# Designing a minibinder for a DUF3558 protein

Our target is a DUF3558 domain-containing protein from Goodfellowiella coeruleoviolacea.

Target sequence: MVTFPPAGTTLDRYYKNKAQYPAFEESEVANYPAANFDITDAKHGQCSTIVGVAKDAVFIVQASAGSDDPQYSTPCTLSAKAAEIVVNNLKGDR

Starting binder: QFKIKDKEITIISKNDDIFEHTIKNVNTGTTLDLTLPLIGIYKGKKKREKIFERIAKDLAKLI

In silico complex, binder last:
Amino acid sequence: MVTFPPAGTTLDRYYKNKAQYPAFEESEVANYPAANFDITDAKHGQCSTIVGVAKDAVFIVQASAGSDDPQYSTPCTLSAKAAEIVVNNLKGDR
Amino acid sequence: QFKIKDKEITIISKNDDIFEHTIKNVNTGTTLDLTLPLIGIYKGKKKREKIFERIAKDLAKLI
Repeated sequence: MVTFPPAGTTLDRYYKNKAQYPAFEESEVANYPAANFDITDAKHGQCSTIVGVAKDAVFIVQASAGSDDPQYSTPCTLSAKAAEIVVNNLKGDR
Repeated sequence: QFKIKDKEITIISKNDDIFEHTIKNVNTGTTLDLTLPLIGIYKGKKKREKIFERIAKDLAKLI
């Protein structure tokens, strides 16, 4: 079974439902529309980045930094950097 | 699954069809959980695997 986010409205659904996410922030990754959010408080080293890479295609990266990782205090920076790597790999279609 | 110098990286796939993967630095416990539906982007399984392997290697450098 292949499950895709619904066409065209997937990222928009997150924007419209931002009250469901404690730390929702609209952003941009490699010139693609994106958002950072977490399910828990970011001070626990977790943050998710969703990127709209096409009208009907998104991907999500959730970063969870270990407490000994220097990135623990900047989890949304980690998730956004990871999202940029994914976008750049998709754009470099080889 | 592979290792990068000072880091032991484990890749765990929960559902191959929806491409839920975890890239984990075993030493620190830091993870990146990736939901990336490559089947909707690339039709060939070998191409999807090649692209994901490249992504995973690059992500492993980040953590």

Every structure and binding outcome here is a computational prediction, and none has been measured.

## Round 1

We begin with two binder substitutions, L36I and Y42D. L36, on the binder's fourth strand, rests against target F59, while Y42, in a loop, touches target D93 and hydrogen-bonds to the backbone of L90.

Predicted affinity holds steady, so the starting design remains the current lead. I36 keeps target F59 and adds L90, while D42 makes no lasting contact. Either the tyrosine matters little or the changes offset each other.

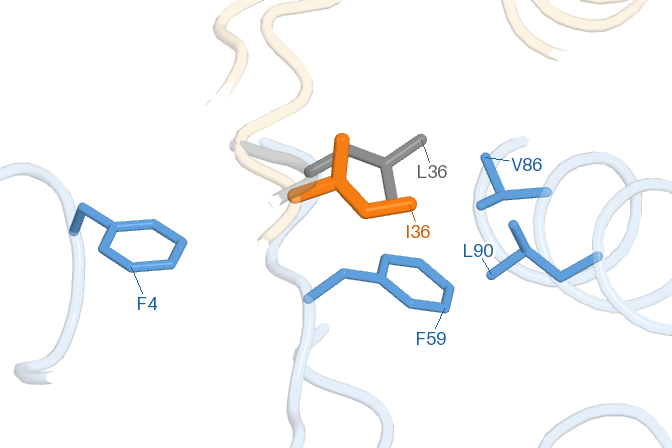
L36I beside target F59, V86 and L90, with the old side chain gray, the new one orange and target residues blue. Only one of the repeated predictions is pictured each time, with dashes for its possible hydrogen bonds; the description keeps to bonds found in a majority of the models.

## Round 2

Next come D33E, L34F, T35S and L36I, all on that strand. D33 and T35 pair with the backbone of target Q62 and I60. L34 and L36 share target F59, and L34 also meets V86.

Predicted affinity hardly moves, and we keep the current lead. F34 switches to target V61, and I36 to V86 and L90. Both backbone pairings survive, which probably explains the tolerance, since such bonds need no particular side chain.

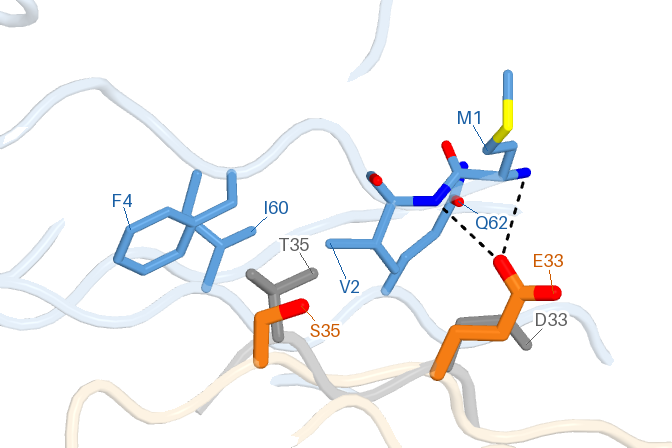
D33E and T35S with target V2, F4, I60 and Q62.

## Round 3

Now consider D33T, L36Y, P37Y and L38R. D33 pairs with target Q62, L36 and P37 lean on F59, and L38, just past the strand, grazes L90.

Predicted affinity rises, and all four substitutions enter the current lead. T33 and Y36 keep their predecessors' contacts. Y37 lies against target T9, V58 and I60 and pairs with the backbone of V58, plausibly using the amide hydrogen that proline lacks. R38 forms a salt bridge with target D56 and hydrogen-bonds to the backbone of T9 and D56. Either could explain the gain.

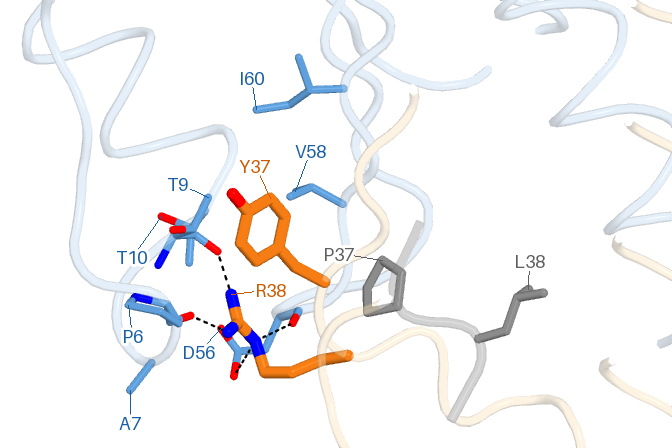
P37Y and L38R with target T9, D56, V58 and I60.

## Round 4

Here we try T28N, L32K, T33L and I51T. T28 skims target G66 and D69, L32 nestles among A63, L78 and A82, and T33 pairs with Q62. On the binder's helix, I51 touches target D93.

Predicted affinity falls, so the set is dropped. The binder shifts: L33 takes the old place of L32, K32 pairs with target S64, and binder T30 loses its contacts. T51 hydrogen-bonds to target D93. The strand may slip to keep lysine's charge out of a nonpolar patch.

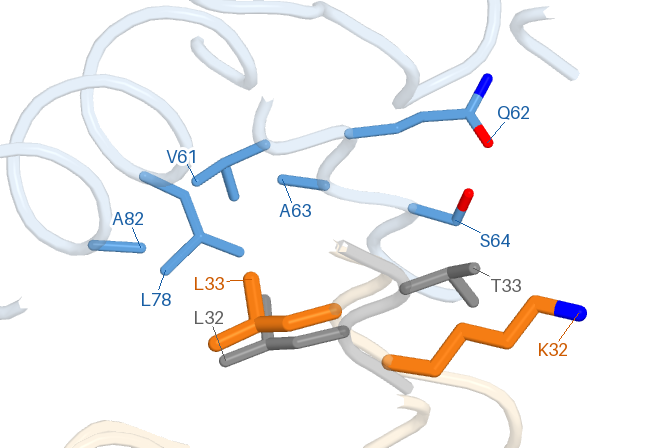
L32K and T33L near target A63, S64, L78 and A82, with the old binder laid onto the new pose.

## Round 5

K47L and I55M both alter the helix. K47 has no lasting contact in the current lead, while I55 sits against target V86 and N89.

There is no real change in predicted affinity, and neither is kept. L47 stays unengaged, and M55 meets the same partners as before, suggesting that either nonpolar side chain fits.

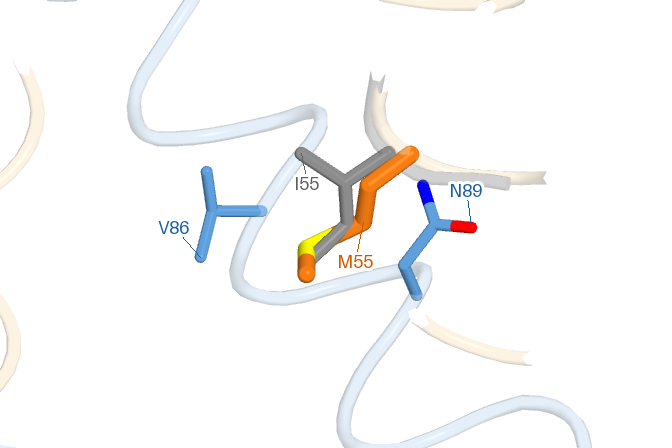
I55M with target V86 and N89.

## Round 6

Take I41S, D58G, L62I and I63F. I41 and I63 barely reach the target. D58 touches target I85 and hydrogen-bonds to N89, while L62 lies along L78, K81, A82 and I85.

Predicted affinity stays level, and the current lead stands. I62 preserves the leucine's contacts. G58 gives up the bond to target N89, which therefore looks dispensable.

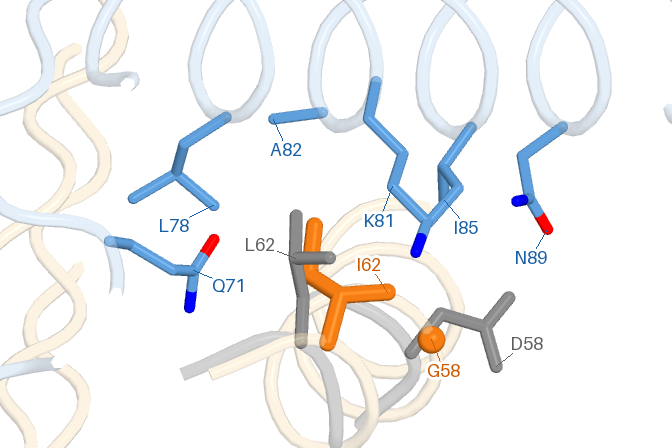
L62I and D58G with target L78, K81, A82, I85 and N89.

## Round 7

Our substitutions are Y37D, R38I, L59R and L62F. Y37 pairs with target V58, R38 bridges to D56, and L59 and L62 both cover A82 and I85 on the target's helix.

Predicted affinity falls sharply, and we discard the variant. No reliable binding arrangement emerges, so we can only infer a cause: losing the salt bridge and putting charges against nonpolar surfaces could both hurt.

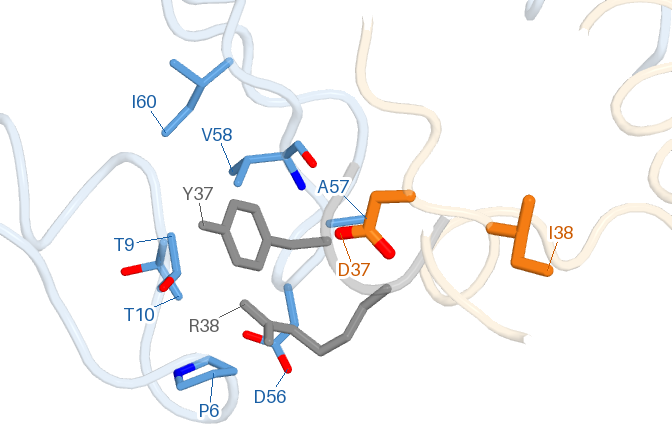
Y37D and R38I near target T9, D56 and V58, with the variant laid onto the earlier pose.

## Round 8

We turn to G29T and I51L. G29, in a loop, brushes target S64 and G66, and I51 rests on D93.

This time predicted affinity rises, and both join the current lead. T29 still makes only glancing contact, but L51 reaches target L90 as well as D93, and binder K43 gains a salt bridge to D93. Leucine may fit this spot better, though its effect is not isolated.

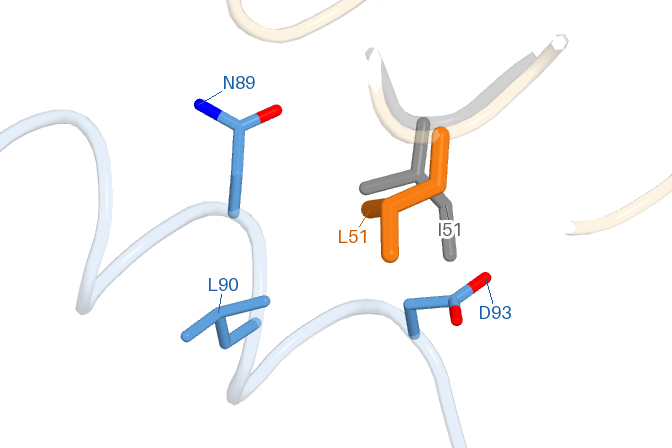
I51L with target N89, L90 and D93.

## Round 9

Next are K24R, T29G, I39K and L59F. K24 has no lasting contact, and T29 only a light one. I39, in the loop after the strand, sits among target V53, V58, F59 and L90, and L59 covers A82 and I85.

Predicted affinity falls, and none is retained. F59 on the binder adds a contact with target V86, but K39 leaves the hydrophobic cluster altogether. That loss is the likeliest cause.

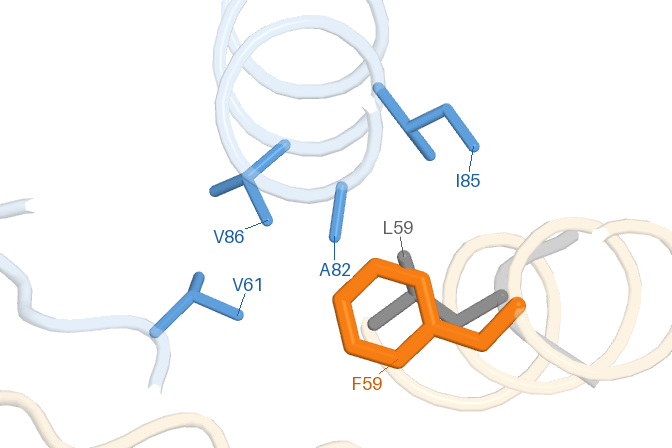
L59F with target A82, I85 and V86.

## Round 10

Now we test D17Q, T30N, T35W and L51F. D17 is unengaged. T30, in a loop, touches target A65 and hydrogen-bonds to D69 and the G66 backbone. T35 pairs with target I60, and L51 meets L90 and D93.

The result is a fall in predicted affinity, so the current lead stays. W35 spreads over target F4, P5, I60 and Q62, yet N30 loses A65 and F51 trades D93 for N89. Those losses may outweigh the added surface.

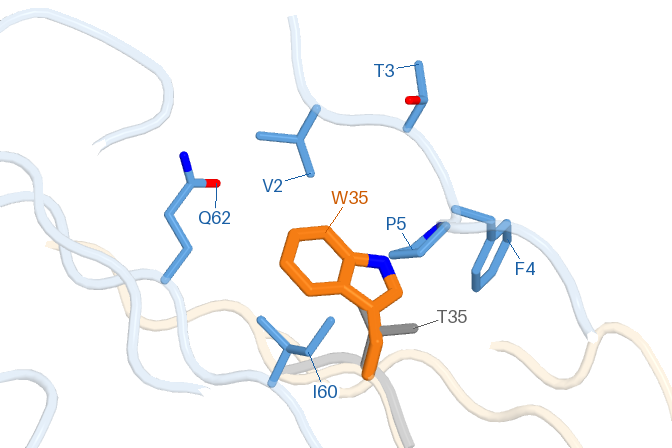
T35W with target F4, P5, I60 and Q62.

## Round 11

Consider T33W, Y36D, D58R and L59Y. T33 pairs with target Q62, Y36 rests on F59, D58 bonds to N89, and L59 covers A82 and I85.

Predicted affinity falls steeply, and the set is abandoned. The complex is too uncertain for us to read contacts. Aspartate would suit target F59 poorly, and tyrosine might crowd the target's helix.

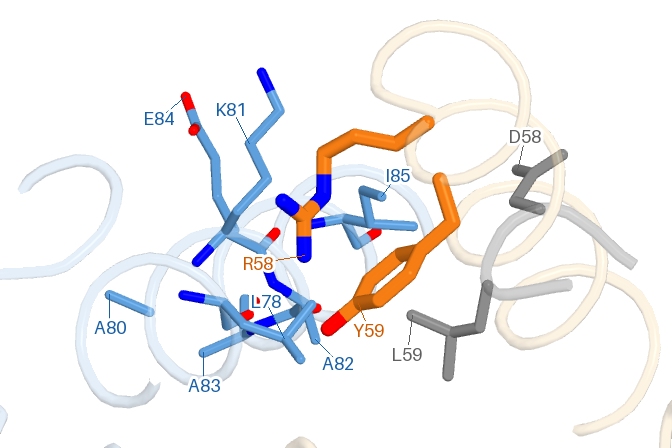
L59Y and D58R near target K81, A82 and I85, with the variant laid onto the earlier pose.

## Round 12

This round brings T28S, T30D, R38Y and D58I. T28 skims the target loop around G66, where T30 bonds to D69. R38 now lies against target D56 and A57, and D58 bonds to N89.

We see a large fall in predicted affinity and keep the current lead. No dependable pose is found. Plausibly, D30 is repelled by target D68 and D69, while Y38 removes a positive charge beside D56.

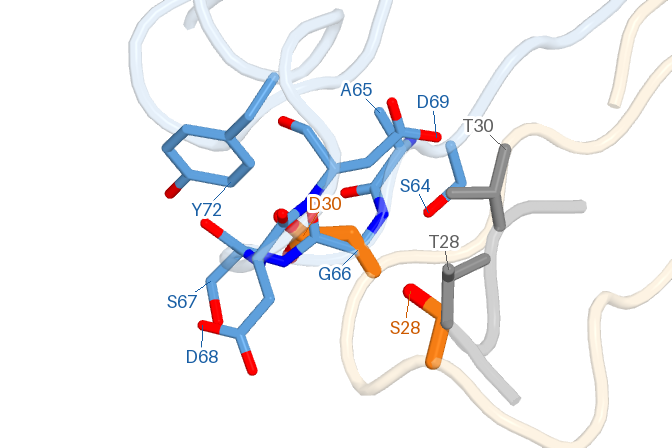
T30D and T28S near target G66, D68 and D69, with the variant laid onto the earlier pose.

## Round 13

Here the pair is E20L and I63Q. E20, on the third strand, has no lasting contact, and the terminal I63 just reaches target L78.

Predicted affinity falls, and both are set aside. L20 picks up target F4, and Q63 grazes D69. Meanwhile binder L32 loses target A82 and binder L62 loses L78, so looser packing on the target's helix may be responsible.

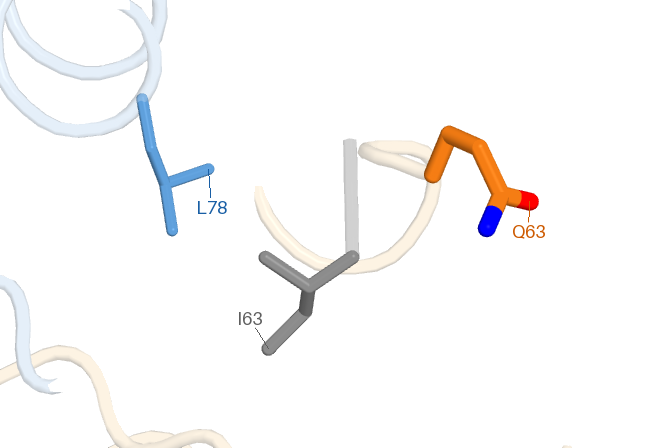
I63Q with target L78.

## Round 14

We try F19Y, T33F, R54L and L62D. F19 is unengaged, T33 pairs with target Q62, and R54 hydrogen-bonds to N89. L62 lies along target L78, K81, A82 and I85.

Up goes predicted affinity, and the current lead takes all four. F33 keeps the pairing, and L54 gives up the hydrogen bond. D62 retains target I85 and makes a backbone hydrogen bond to K81, whose positive charge may also suit it. Binder T29 now bonds to target D68, and binder L59 reaches V86. The contacts single out no one cause.

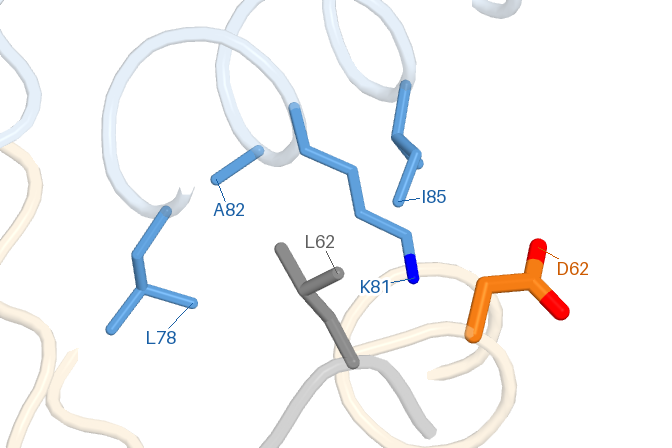
L62D with target L78, K81, A82 and I85.

## Round 15

Next come T30Y, T35D, R38L and L51I. T30 holds the target loop at G66 and D69, T35 pairs with I60, R38 meets D56 and A57, and L51 touches L90 and D93.

Predicted affinity falls heavily, and nothing carries forward. The binder moves, with Y30 occupying the patch at target A63, L78 and A82, and binder positions 31 and 35 losing their backbone pairings. L38 turns to target V53, A57 and L90. The tyrosine may help pull the strand out of register.

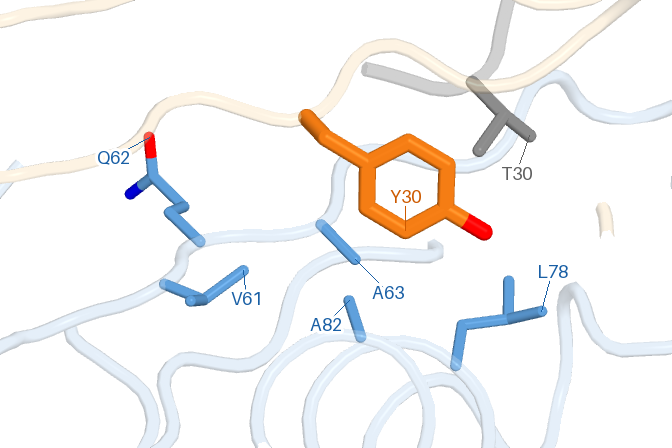
T30Y near target A63, L78 and A82, with the old binder laid onto the new pose.

## Round 16

Now take Y36S, R38K, I39S and D62E. Y36 covers target F59 and V86, R38 meets D56 and A57, and I39 fills the cluster around V58. D62 contacts target K81 and I85.

Predicted affinity falls a long way, leaving the current lead in place. The pose changes. E62 still touches target K81 and I85, but S36 barely reaches the target, and K38 and S39 disengage. The serines are probably too small and polar for this surface.

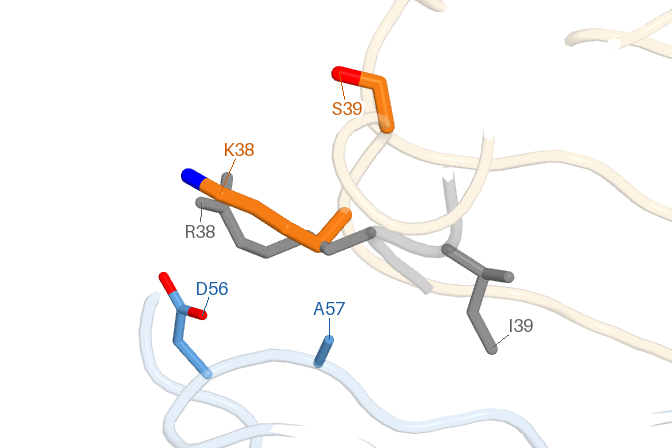
I39S and R38K near target D56 and A57, with the old binder laid onto the new pose.

## Round 17

Our set is I11D, R38K, I39K and D62L. I11, on the second strand, has no lasting contact. R38 lies by target D56, I39 among V53, V58, F59 and L90, and D62 by K81 and I85.

The fall in predicted affinity is large, and we reject the set. L62 regains target L78 and A82, but neither lysine holds a contact. Charge alone seems insufficient at position 38 and unwelcome at 39. D11 might also disturb the binder's fold.

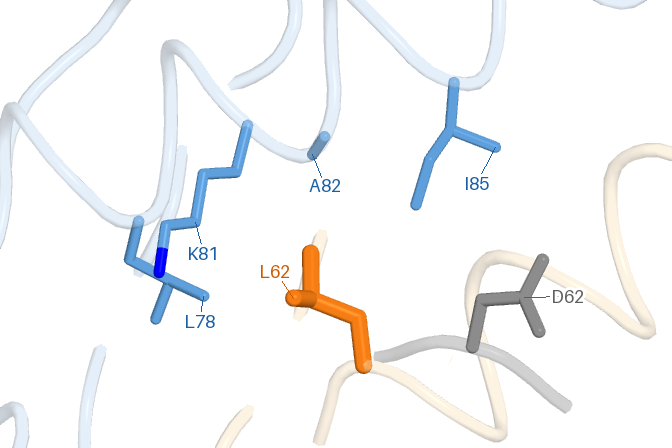
D62L with target L78, K81, A82 and I85.

## Round 18

Consider D17M and L32F. D17 is unengaged, and L32 currently touches target A63 and L78.

Predicted affinity rises, and both enter the current lead. M17 makes no lasting contact, while F32 spans target A63, L78 and A82. Binder R38 also regains hydrogen bonds to the backbone of target T9 and D56. The ring probably fills its patch better, though methionine could contribute indirectly.

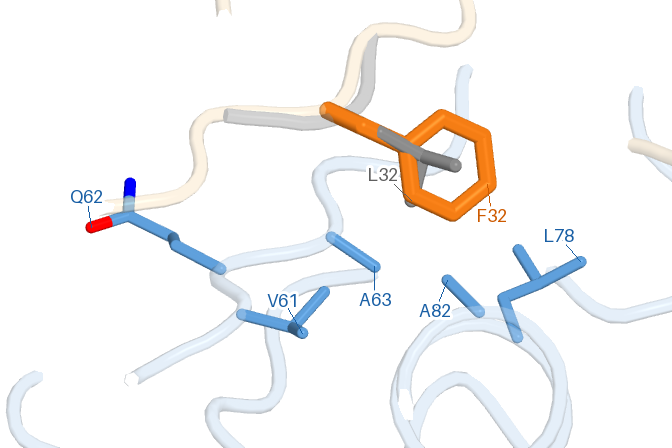
L32F with target A63, L78 and A82.

## What this target wants

The round 18 design is the best overall, with a confidently modelled interface and predicted affinity far above the start.

Final binder: QFKIKDKEITIISKNDMIYEHTIKNVNTTTTFFLTYYRIGIYKGKKKREKLFELIAKDLAKDI

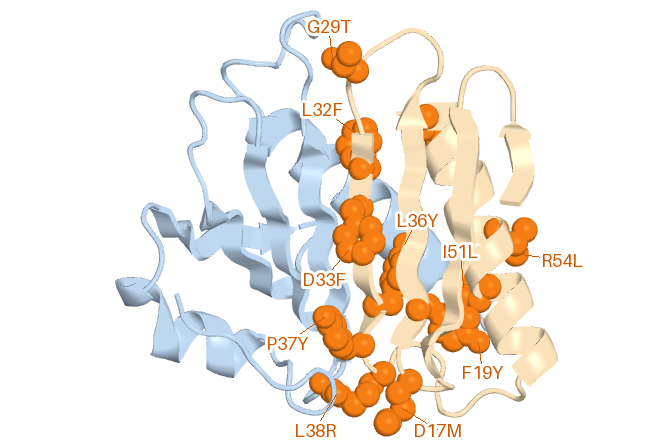
The final complex, with the target pale blue, the binder pale orange and side chains that differ from the start as orange spheres.

The predictions favor a binder strand whose positions 31, 33, 35 and 37 pair with the backbone of target S64, Q62, I60 and V58, with tyrosine over proline at 37. Between them belong sizeable hydrophobic side chains: F32 against target A63, L78 and A82, L34 against V61, and Y36 against F59 and V86.

Flanking the strand, they favor T30 at the target's acidic loop, R38 beside target D56, and I39 in the cluster of V53, V58, F59 and L90. On the binder's helix, nonpolar L51, I55 and L59 cover the target from A82 to L90, while the more peripheral position 62 accepts aspartate.

The predictions argue against charged or small polar residues at binder positions 32, 36 and 39, against replacing T30, R38 or L59, and against changes that shift the strand's register. Because the substitutions always came in groups, each of these preferences remains an inference.